Biochemist: The target is a bacterial polymerase nucleotidyl transferase domain-containing protein: MIDLNKIKSILIQLKPELLLKYPIASIGLFGSVVRDDFNTNSDIDIIVDFNGNIGIEFVTLAEELEQKLNRKVDLVSRGGIKQKYFNVIEPEIIYV

The starting binder is a nanobody, numbered sequentially along its chain: QVQLQESGGGLVQAGGSLRLSCAASGTIVSIDPMGWYRQAPGKEREFVAAISSDGRPNYADSVKGRFTISRDNAKNTVYLQMNSLKPEDTAVYYCAVRARPRGEPNPKVYWGQGTQVTVSS

Backbone model:
Amino acid sequence: MIDLNKIKSILIQLKPELLLKYPIASIGLFGSVVRDDFNTNSDIDIIVDFNGNIGIEFVTLAEELEQKLNRKVDLVSRGGIKQKYFNVIEPEIIYV
Amino acid sequence: QVQLQESGGGLVQAGGSLRLSCAASGTIVSIDPMGWYRQAPGKEREFVAAISSDGRPNYADSVKGRFTISRDNAKNTVYLQMNSLKPEDTAVYYCAVRARPRGEPNPKVYWGQGTQVTVSS
């Protein structure tokens, strides 16, 4: 059973590789994975802020994260969501 | 303006060792992480190792236990000690660094020209 601590550990380990490959400013976990309602069918919600242009690399990053985590990932771009939604999730984000 | 100078590649017999170096120069405000990728003929470029400015390393599974990455923050230099080399380690090795030059608001990734490592059987 994969849990929050395991997912955090994998992302921390992977972060230097990702920072060299993608124009990432920050990466964090939110949603059910950081709450008590995470289960075997839940997607892993990941929010990324980019400090450069991103195109097809967004899809490639999501696929790479899914492969490394062996789990479906719902990847969200900080710049692609409305500020009101960000205000709701911001307090629960666990940055790595 | 960030320039990378790689050195240390060459030809070595299987089981041997090589040490790669990569020095970053220019008007650099910050540099984190530093690392290495490699590309064998006909294959995609793949991650080898990276190291954070606090010294925390990360390795691809295929090199874990054989390769050691280290950095000298005063010289902005990253090293890759490659031991127990195998023919499948044959590739062009590329230095990569995430650096913010003076005057730039955001860091960018810079790549070296590559250095050939050839491991004979």

Structural biologist: All structures here are computer models, and the effects on binding are predicted by scoring them, not measured.

Biochemist: The first trial gives the binder tryptophan in place of Ala50 and proline in place of Asn106. The old residues rest on target Pro16 and Asn51, respectively. What happens?

Structural biologist: The variant is far inferior by the score, so the starting design remains the current lead. No reliable pose emerges. Tryptophan may be too bulky, or proline may distort the CDR3 loop.

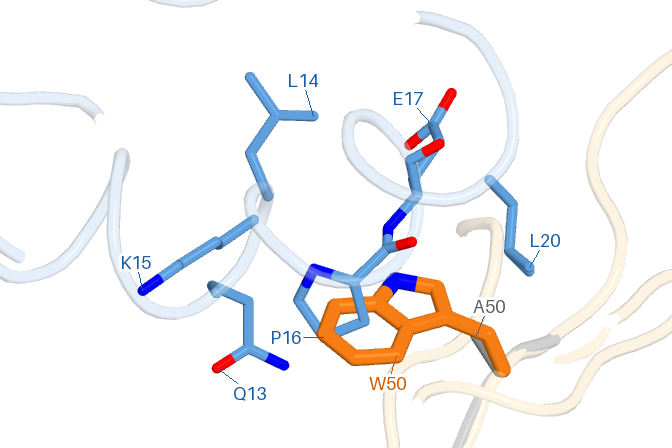
Tryptophan in place of Ala50 is overlaid on the earlier pose near target Pro16 and Glu17, with the old side chain gray, the new orange and the target blue. Only one of the repeated predictions is pictured each time, with dashes for its possible hydrogen bonds; the text follows the consensus of the predictions, so the two can differ.

Biochemist: What about glutamine in place of Asn106 and alanine in place of Val109, which contact target Asn51 and Leu20, respectively?

Structural biologist: That is far inferior by the score, and the binder cannot be placed with confidence. Alanine may cover the target's hydrophobic leucine poorly, though either swap could be responsible.

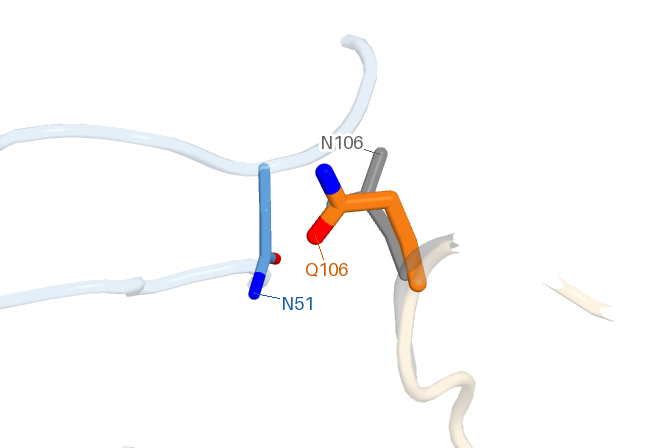
Glutamine in place of Asn106 appears beside target Asn51.

Biochemist: Next come glycine in place of Ser52, which has no consistent contact, and serine in place of Arg98, which lies against target Leu19 and hydrogen-bonds to the target backbone at Ile24.

Structural biologist: By the score, the pair is far inferior. The pose is uncertain, but serine is probably too short to reach arginine's partners.

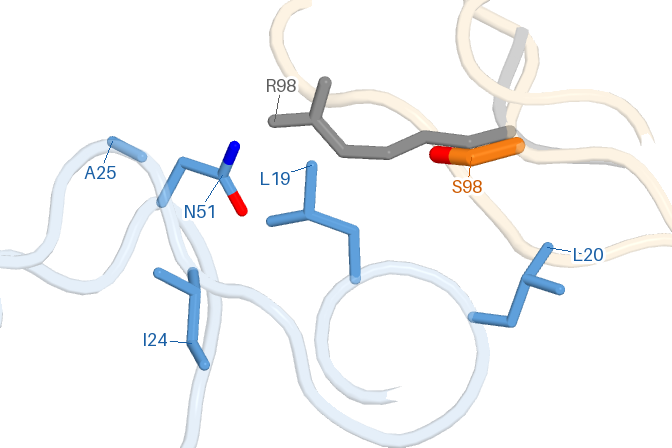
Serine in place of Arg98 is shown with target Leu19 and Ile24.

Biochemist: And leucine in place of Met34 with phenylalanine in place of Gly35? Both original CDR1 residues just graze target Leu20.

Structural biologist: The result is far inferior by the score, with no dependable pose. An aromatic ring may not fit where glycine needs almost no room.

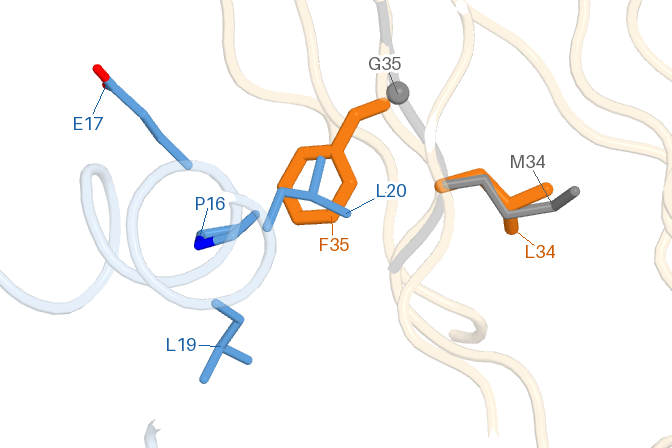
Phenylalanine in place of Gly35 and leucine in place of Met34 are overlaid on the earlier pose near target Leu20.

Biochemist: In CDR2, take isoleucine in place of Arg56 and glycine in place of Asn58. The arginine has no steady partner, while the asparagine packs against target Gln13 and hydrogen-bonds to its side chain and backbone.

Structural biologist: This is superior by the score, and both swaps enter the current lead. Ile56 meets target Ile12, while Gly58 only brushes target Gln13. Binder Tyr37 loses a hydrogen bond to the backbone of target Glu17, and binder Asn106 eases off target Asn51. Hydrophobic contact or extra room may outweigh the lost bonds, but the swaps' effects cannot be separated.

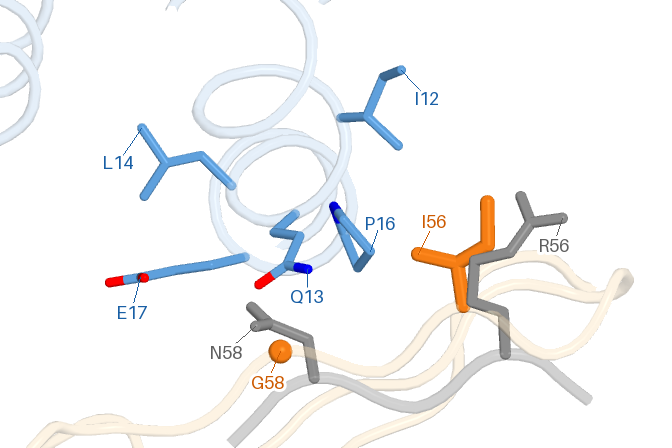
Glycine in place of Asn58 and isoleucine in place of Arg56 appear with target Ile12 and Gln13.

Biochemist: How about threonine in place of Ser52 and tyrosine in place of Asn106? The old residues now only skim target Pro16 and Asn51, respectively.

Structural biologist: Far superior by the score, this variant becomes the current lead. Thr52 settles against target Pro16, and Tyr106 against target Asn51. Binder Ala96 reaches target Leu20, and binder Arg98 hydrogen-bonds to the target backbone at Leu19 and Leu20. Binder Pro33, Ile56 and Arg98 stop packing against target Pro16, Ile12 and Leu19, respectively. The added methyl and ring may together fill gaps and seat the arginine better.

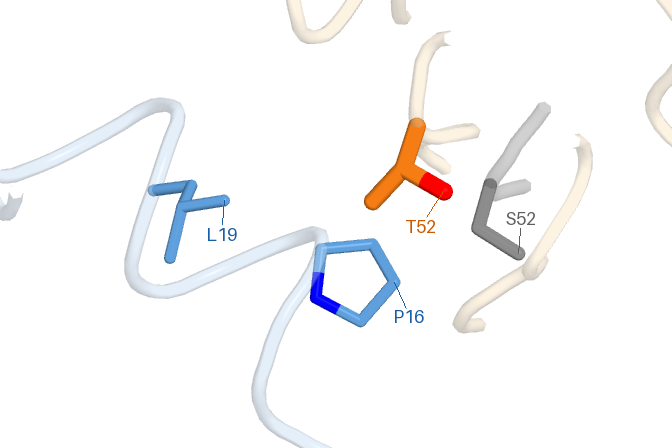
Threonine in place of Ser52 is drawn with target Pro16 and Leu19.

Biochemist: Now consider threonine in place of Ile56 and serine in place of Arg98. The isoleucine grazes target Ile12 and Pro16; the arginine makes those backbone bonds and rests on target Leu20 and Pro23.

Structural biologist: That proves far inferior by the score. Thr56 keeps the light contacts, but Ser98 merely brushes target Leu19 and Leu20, and binder Ala96 loses its packing. Losing arginine's reach and hydrogen bonds is the likely cost.

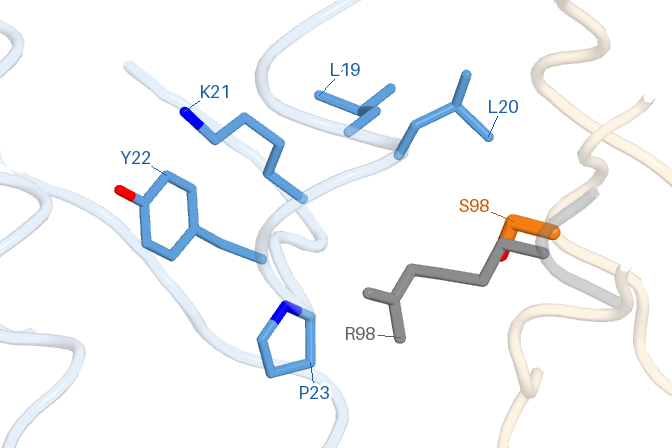
Serine in place of Arg98 appears with target Leu19, Leu20 and Pro23.

Biochemist: What of tyrosine in place of Ile51 and proline in place of Gly58? Both old residues lightly touch target Pro16, and the glycine also skims target Gln13.

Structural biologist: By the score, it is far inferior. Tyr51 finds no steady partner. Binder Pro58 and Pro33 press on target Pro16, and binder Tyr37 regains its hydrogen bond, but binder Arg98 loses its backbone bonds and Ala96 its packing. Reshaping CDR2 may pull CDR3 out of position.

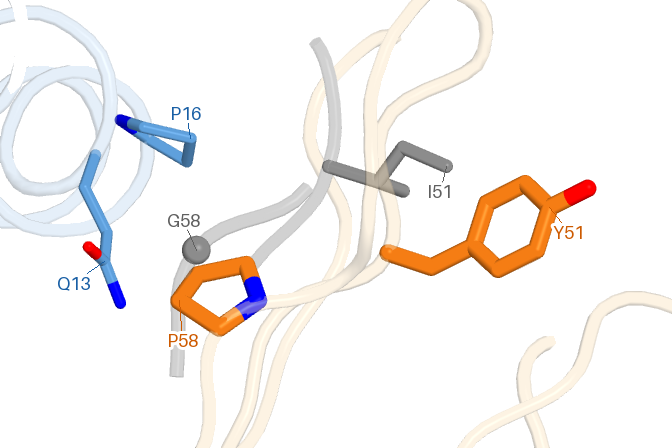
Proline in place of Gly58 and tyrosine in place of Ile51 are shown with target Gln13 and Pro16.

Biochemist: Suppose we have leucine in place of Tyr106, which rests on target Asn51, and isoleucine in place of Val109, which grazes target Leu20.

Structural biologist: The designs are about level by the score, so the current lead stays. Both contacts persist, suggesting that position 106 does not require an aromatic ring.

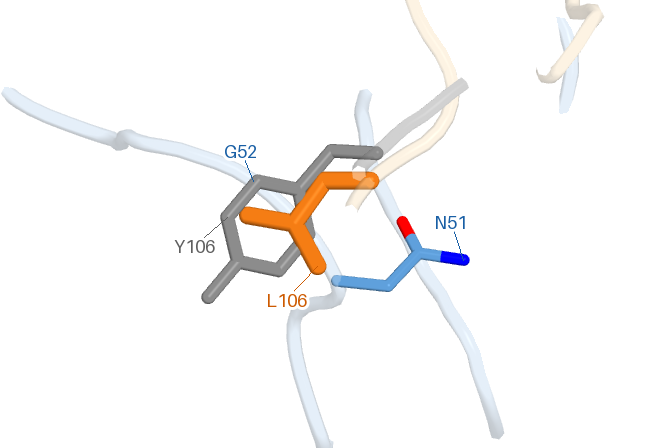
Leucine in place of Tyr106 appears with target Asn51 and Gly52.

Biochemist: And serine in place of Pro33 with lysine in place of Arg98? Both old residues engage target Leu19 and Leu20, proline by packing and arginine chiefly through backbone bonds.

Structural biologist: This trial is inferior by the score. Ser33 keeps the packing and adds a hydrogen bond to the backbone of target Pro16. Lys98 bonds to the target backbone at Leu19 and Tyr22 but no longer packs against target Pro23. Lysine may only partly mimic arginine's broad, flat tip, or serine may loosen CDR1.

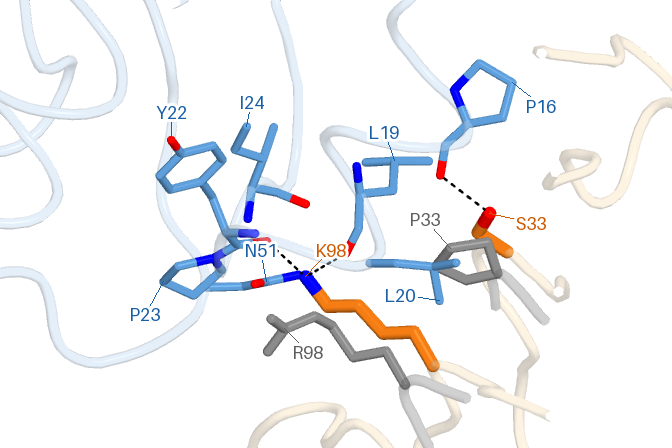
Lysine in place of Arg98 and serine in place of Pro33 are drawn with target Pro16, Leu19 and Tyr22.

Biochemist: Next are glutamine in place of Gly35 and leucine in place of Ile51, where the originals brush target Leu20 and Pro16, respectively.

Structural biologist: The combination is far inferior by the score and yields no trustworthy pose. Crowding at position 35 is again plausible, though the leucine may contribute.

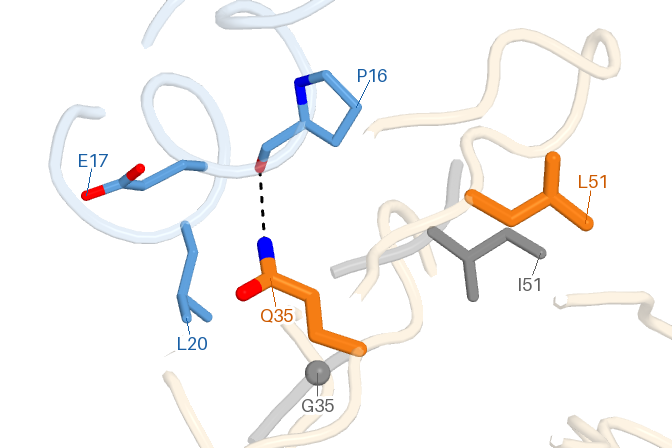
Glutamine in place of Gly35 and leucine in place of Ile51 appear with target Pro16 and Leu20.

Biochemist: What about alanine in place of Gly58, which skims target Gln13 and Pro16, and glutamate in place of Arg98, which bonds to target Leu19 and Leu20?

Structural biologist: It comes out far inferior by the score, with the pose unresolved. Glutamate's charged side chain cannot donate hydrogen bonds to backbone carbonyls, which probably removes an anchor.

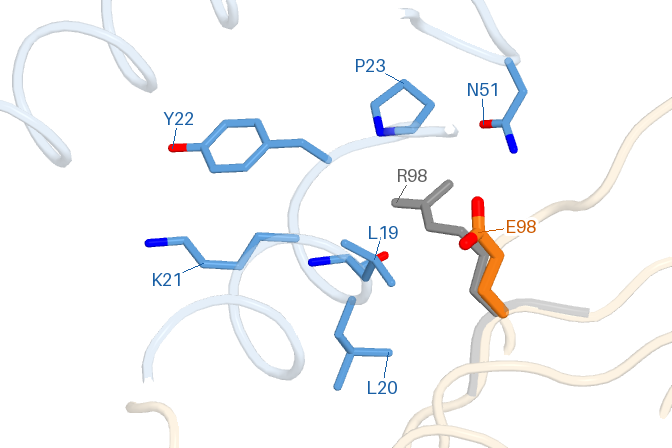
Glutamate in place of Arg98 is overlaid on the earlier pose near target Leu19 and Leu20.

Biochemist: Take tyrosine in place of Pro33, which sits on target Leu19 and Leu20, and tryptophan in place of Gly58, which grazes target Gln13 and Pro16.

Structural biologist: By the score, that is far inferior. No convincing pose forms, perhaps because the large rings hold the binder off the target helix.

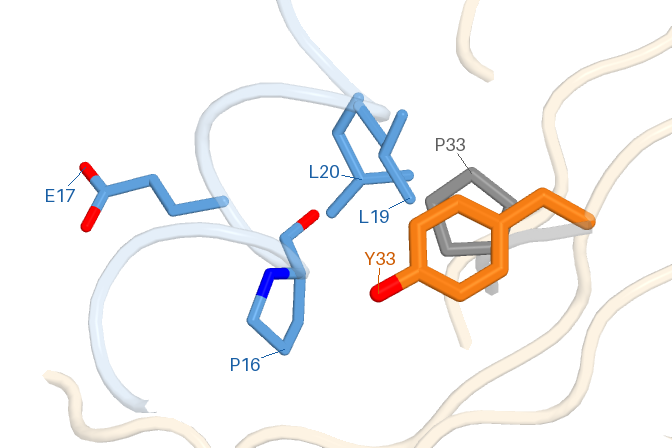
Tyrosine in place of Pro33 is shown with target Pro16, Leu19 and Leu20.

Biochemist: How do tryptophan in place of Ile51 and tyrosine in place of Pro57 fare? Both originals brush target Pro16, and the proline also target Gln13.

Structural biologist: Together they are inferior by the score. Those contacts stay faint, and binder Ile56 gains packing against target Pro16, so the contacts don't explain the decline.

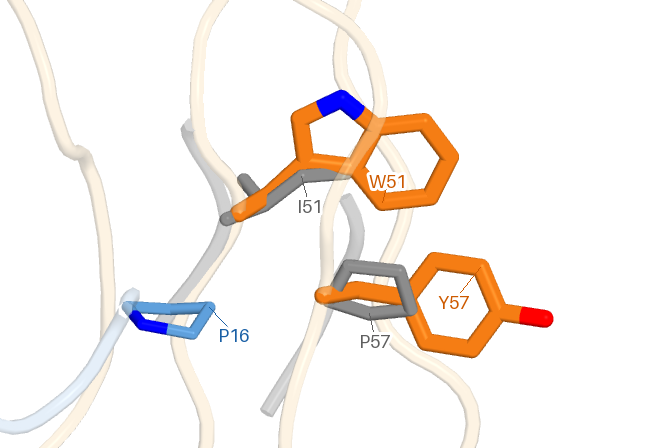
Tyrosine in place of Pro57 and tryptophan in place of Ile51 appear with target Pro16.

Biochemist: Then there is isoleucine in place of Pro33, on target Leu19 and Leu20, with histidine in place of Pro107, on target Asn51.

Structural biologist: That variant is far inferior by the score. Ile33 adds contact with target Pro16, but His107 scarcely reaches target Asn51. Binder Arg98 trades its backbone bond at target Leu20 for one at Ile24 and leaves target Pro23. The rigid binder prolines may help hold their loops in register.

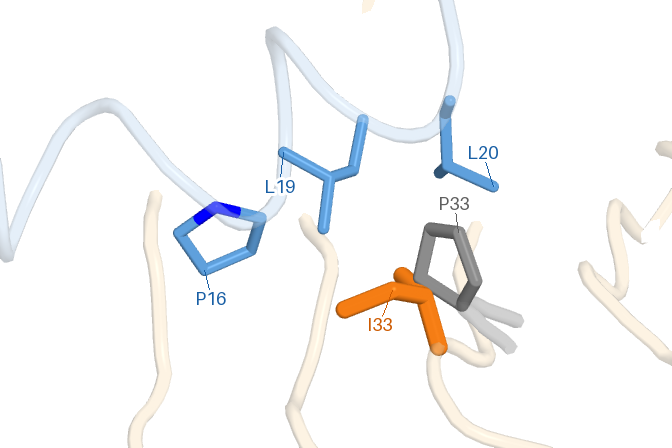
Isoleucine in place of Pro33 is drawn with target Pro16, Leu19 and Leu20.

Biochemist: And proline in place of Ala50, which rests on target Pro16, with phenylalanine in place of Ile56, which skims target Ile12 and Pro16?

Structural biologist: The pair is far inferior by the score. Pro50 packs against target Pro16 and Glu17, and Phe56 against target Ile12 and Pro16, so contacts alone don't account for it. Proline might strain the binder's own strand.

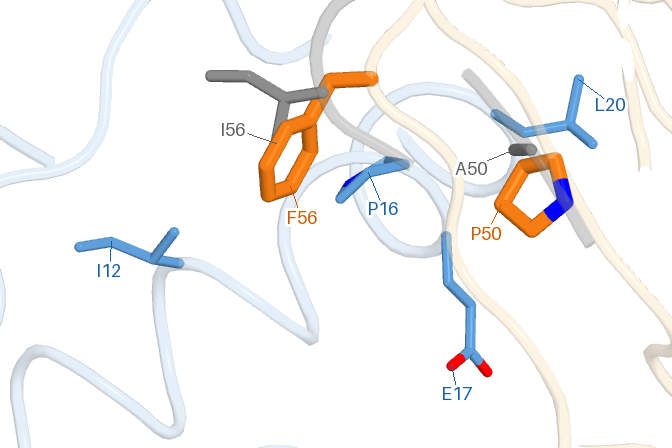
Proline in place of Ala50 and phenylalanine in place of Ile56 appear with target Ile12, Pro16 and Glu17.

Biochemist: What happens with aspartate in place of Gly35 and glutamate in place of Pro57? The glycine grazes target Leu20, and the proline target Gln13 and Pro16.

Structural biologist: The outcome is inferior by the score. The binder adopts a different pose, with Asp35 forming a salt bridge to target Lys15 and Glu57 brushing target Ile12 and Gln13. The charge pair apparently does not make up for the earlier fit.

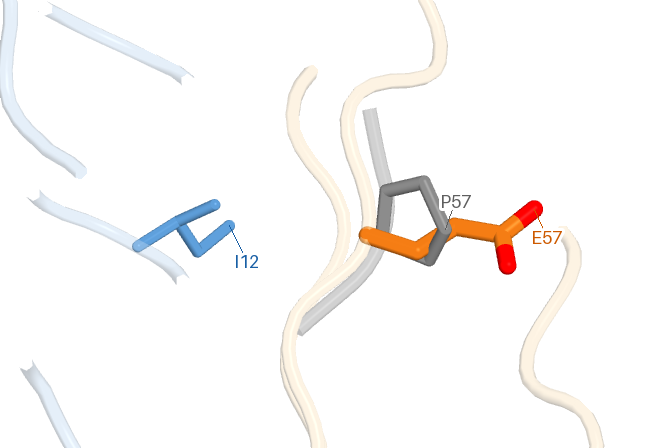
Glutamate in place of Pro57 is shown near target Ile12, with the old binder overlaid on the new pose.

Biochemist: Which design is best overall?

Structural biologist: The one carrying Thr52, Ile56, Gly58 and Tyr106. It is far superior to the start by the score, and its interface is confidently predicted: QVQLQESGGGLVQAGGSLRLSCAASGTIVSIDPMGWYRQAPGKEREFVAAITSDGIPGYADSVKGRFTISRDNAKNTVYLQMNSLKPEDTAVYYCAVRARPRGEPYPKVYWGQGTQVTVSS

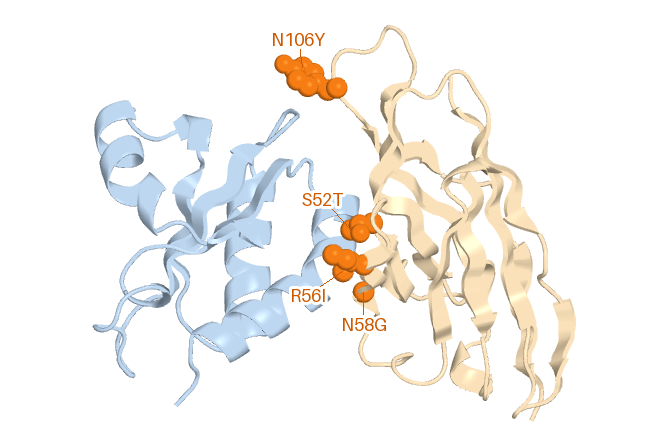
The whole final complex shows the target in pale blue, the binder in pale orange and the changed side chains as orange spheres.

Biochemist: So what does this target want from a binder?

Structural biologist: The predictions favor compact, largely nonpolar cover for the target helix from Pro16 to Leu20. Binder Ala50 and Thr52 meet target Pro16, binder Pro33 covers target Leu19 and Leu20, and binder Ala96 adjoins target Leu20. The binder's framework aromatics, Tyr37 and Phe47, lie against target Leu20 and Glu17, respectively.

They also favor arginine at binder position 98, donating hydrogen bonds to the target backbone, and tyrosine or leucine at 106 beside Pro107, against target Asn51. Binder Ile56 and Gly58 are favored as a pair, although their final contacts are light.

Avoid short or acidic residues at 98, replacements for the glycines at 35 and 58, and extra bulk at 33, 50 or 51, remembering that each caution rests on paired swaps. Added contacts alone do not ensure stronger predicted binding, especially when binder Arg98 loses its hold on the target backbone.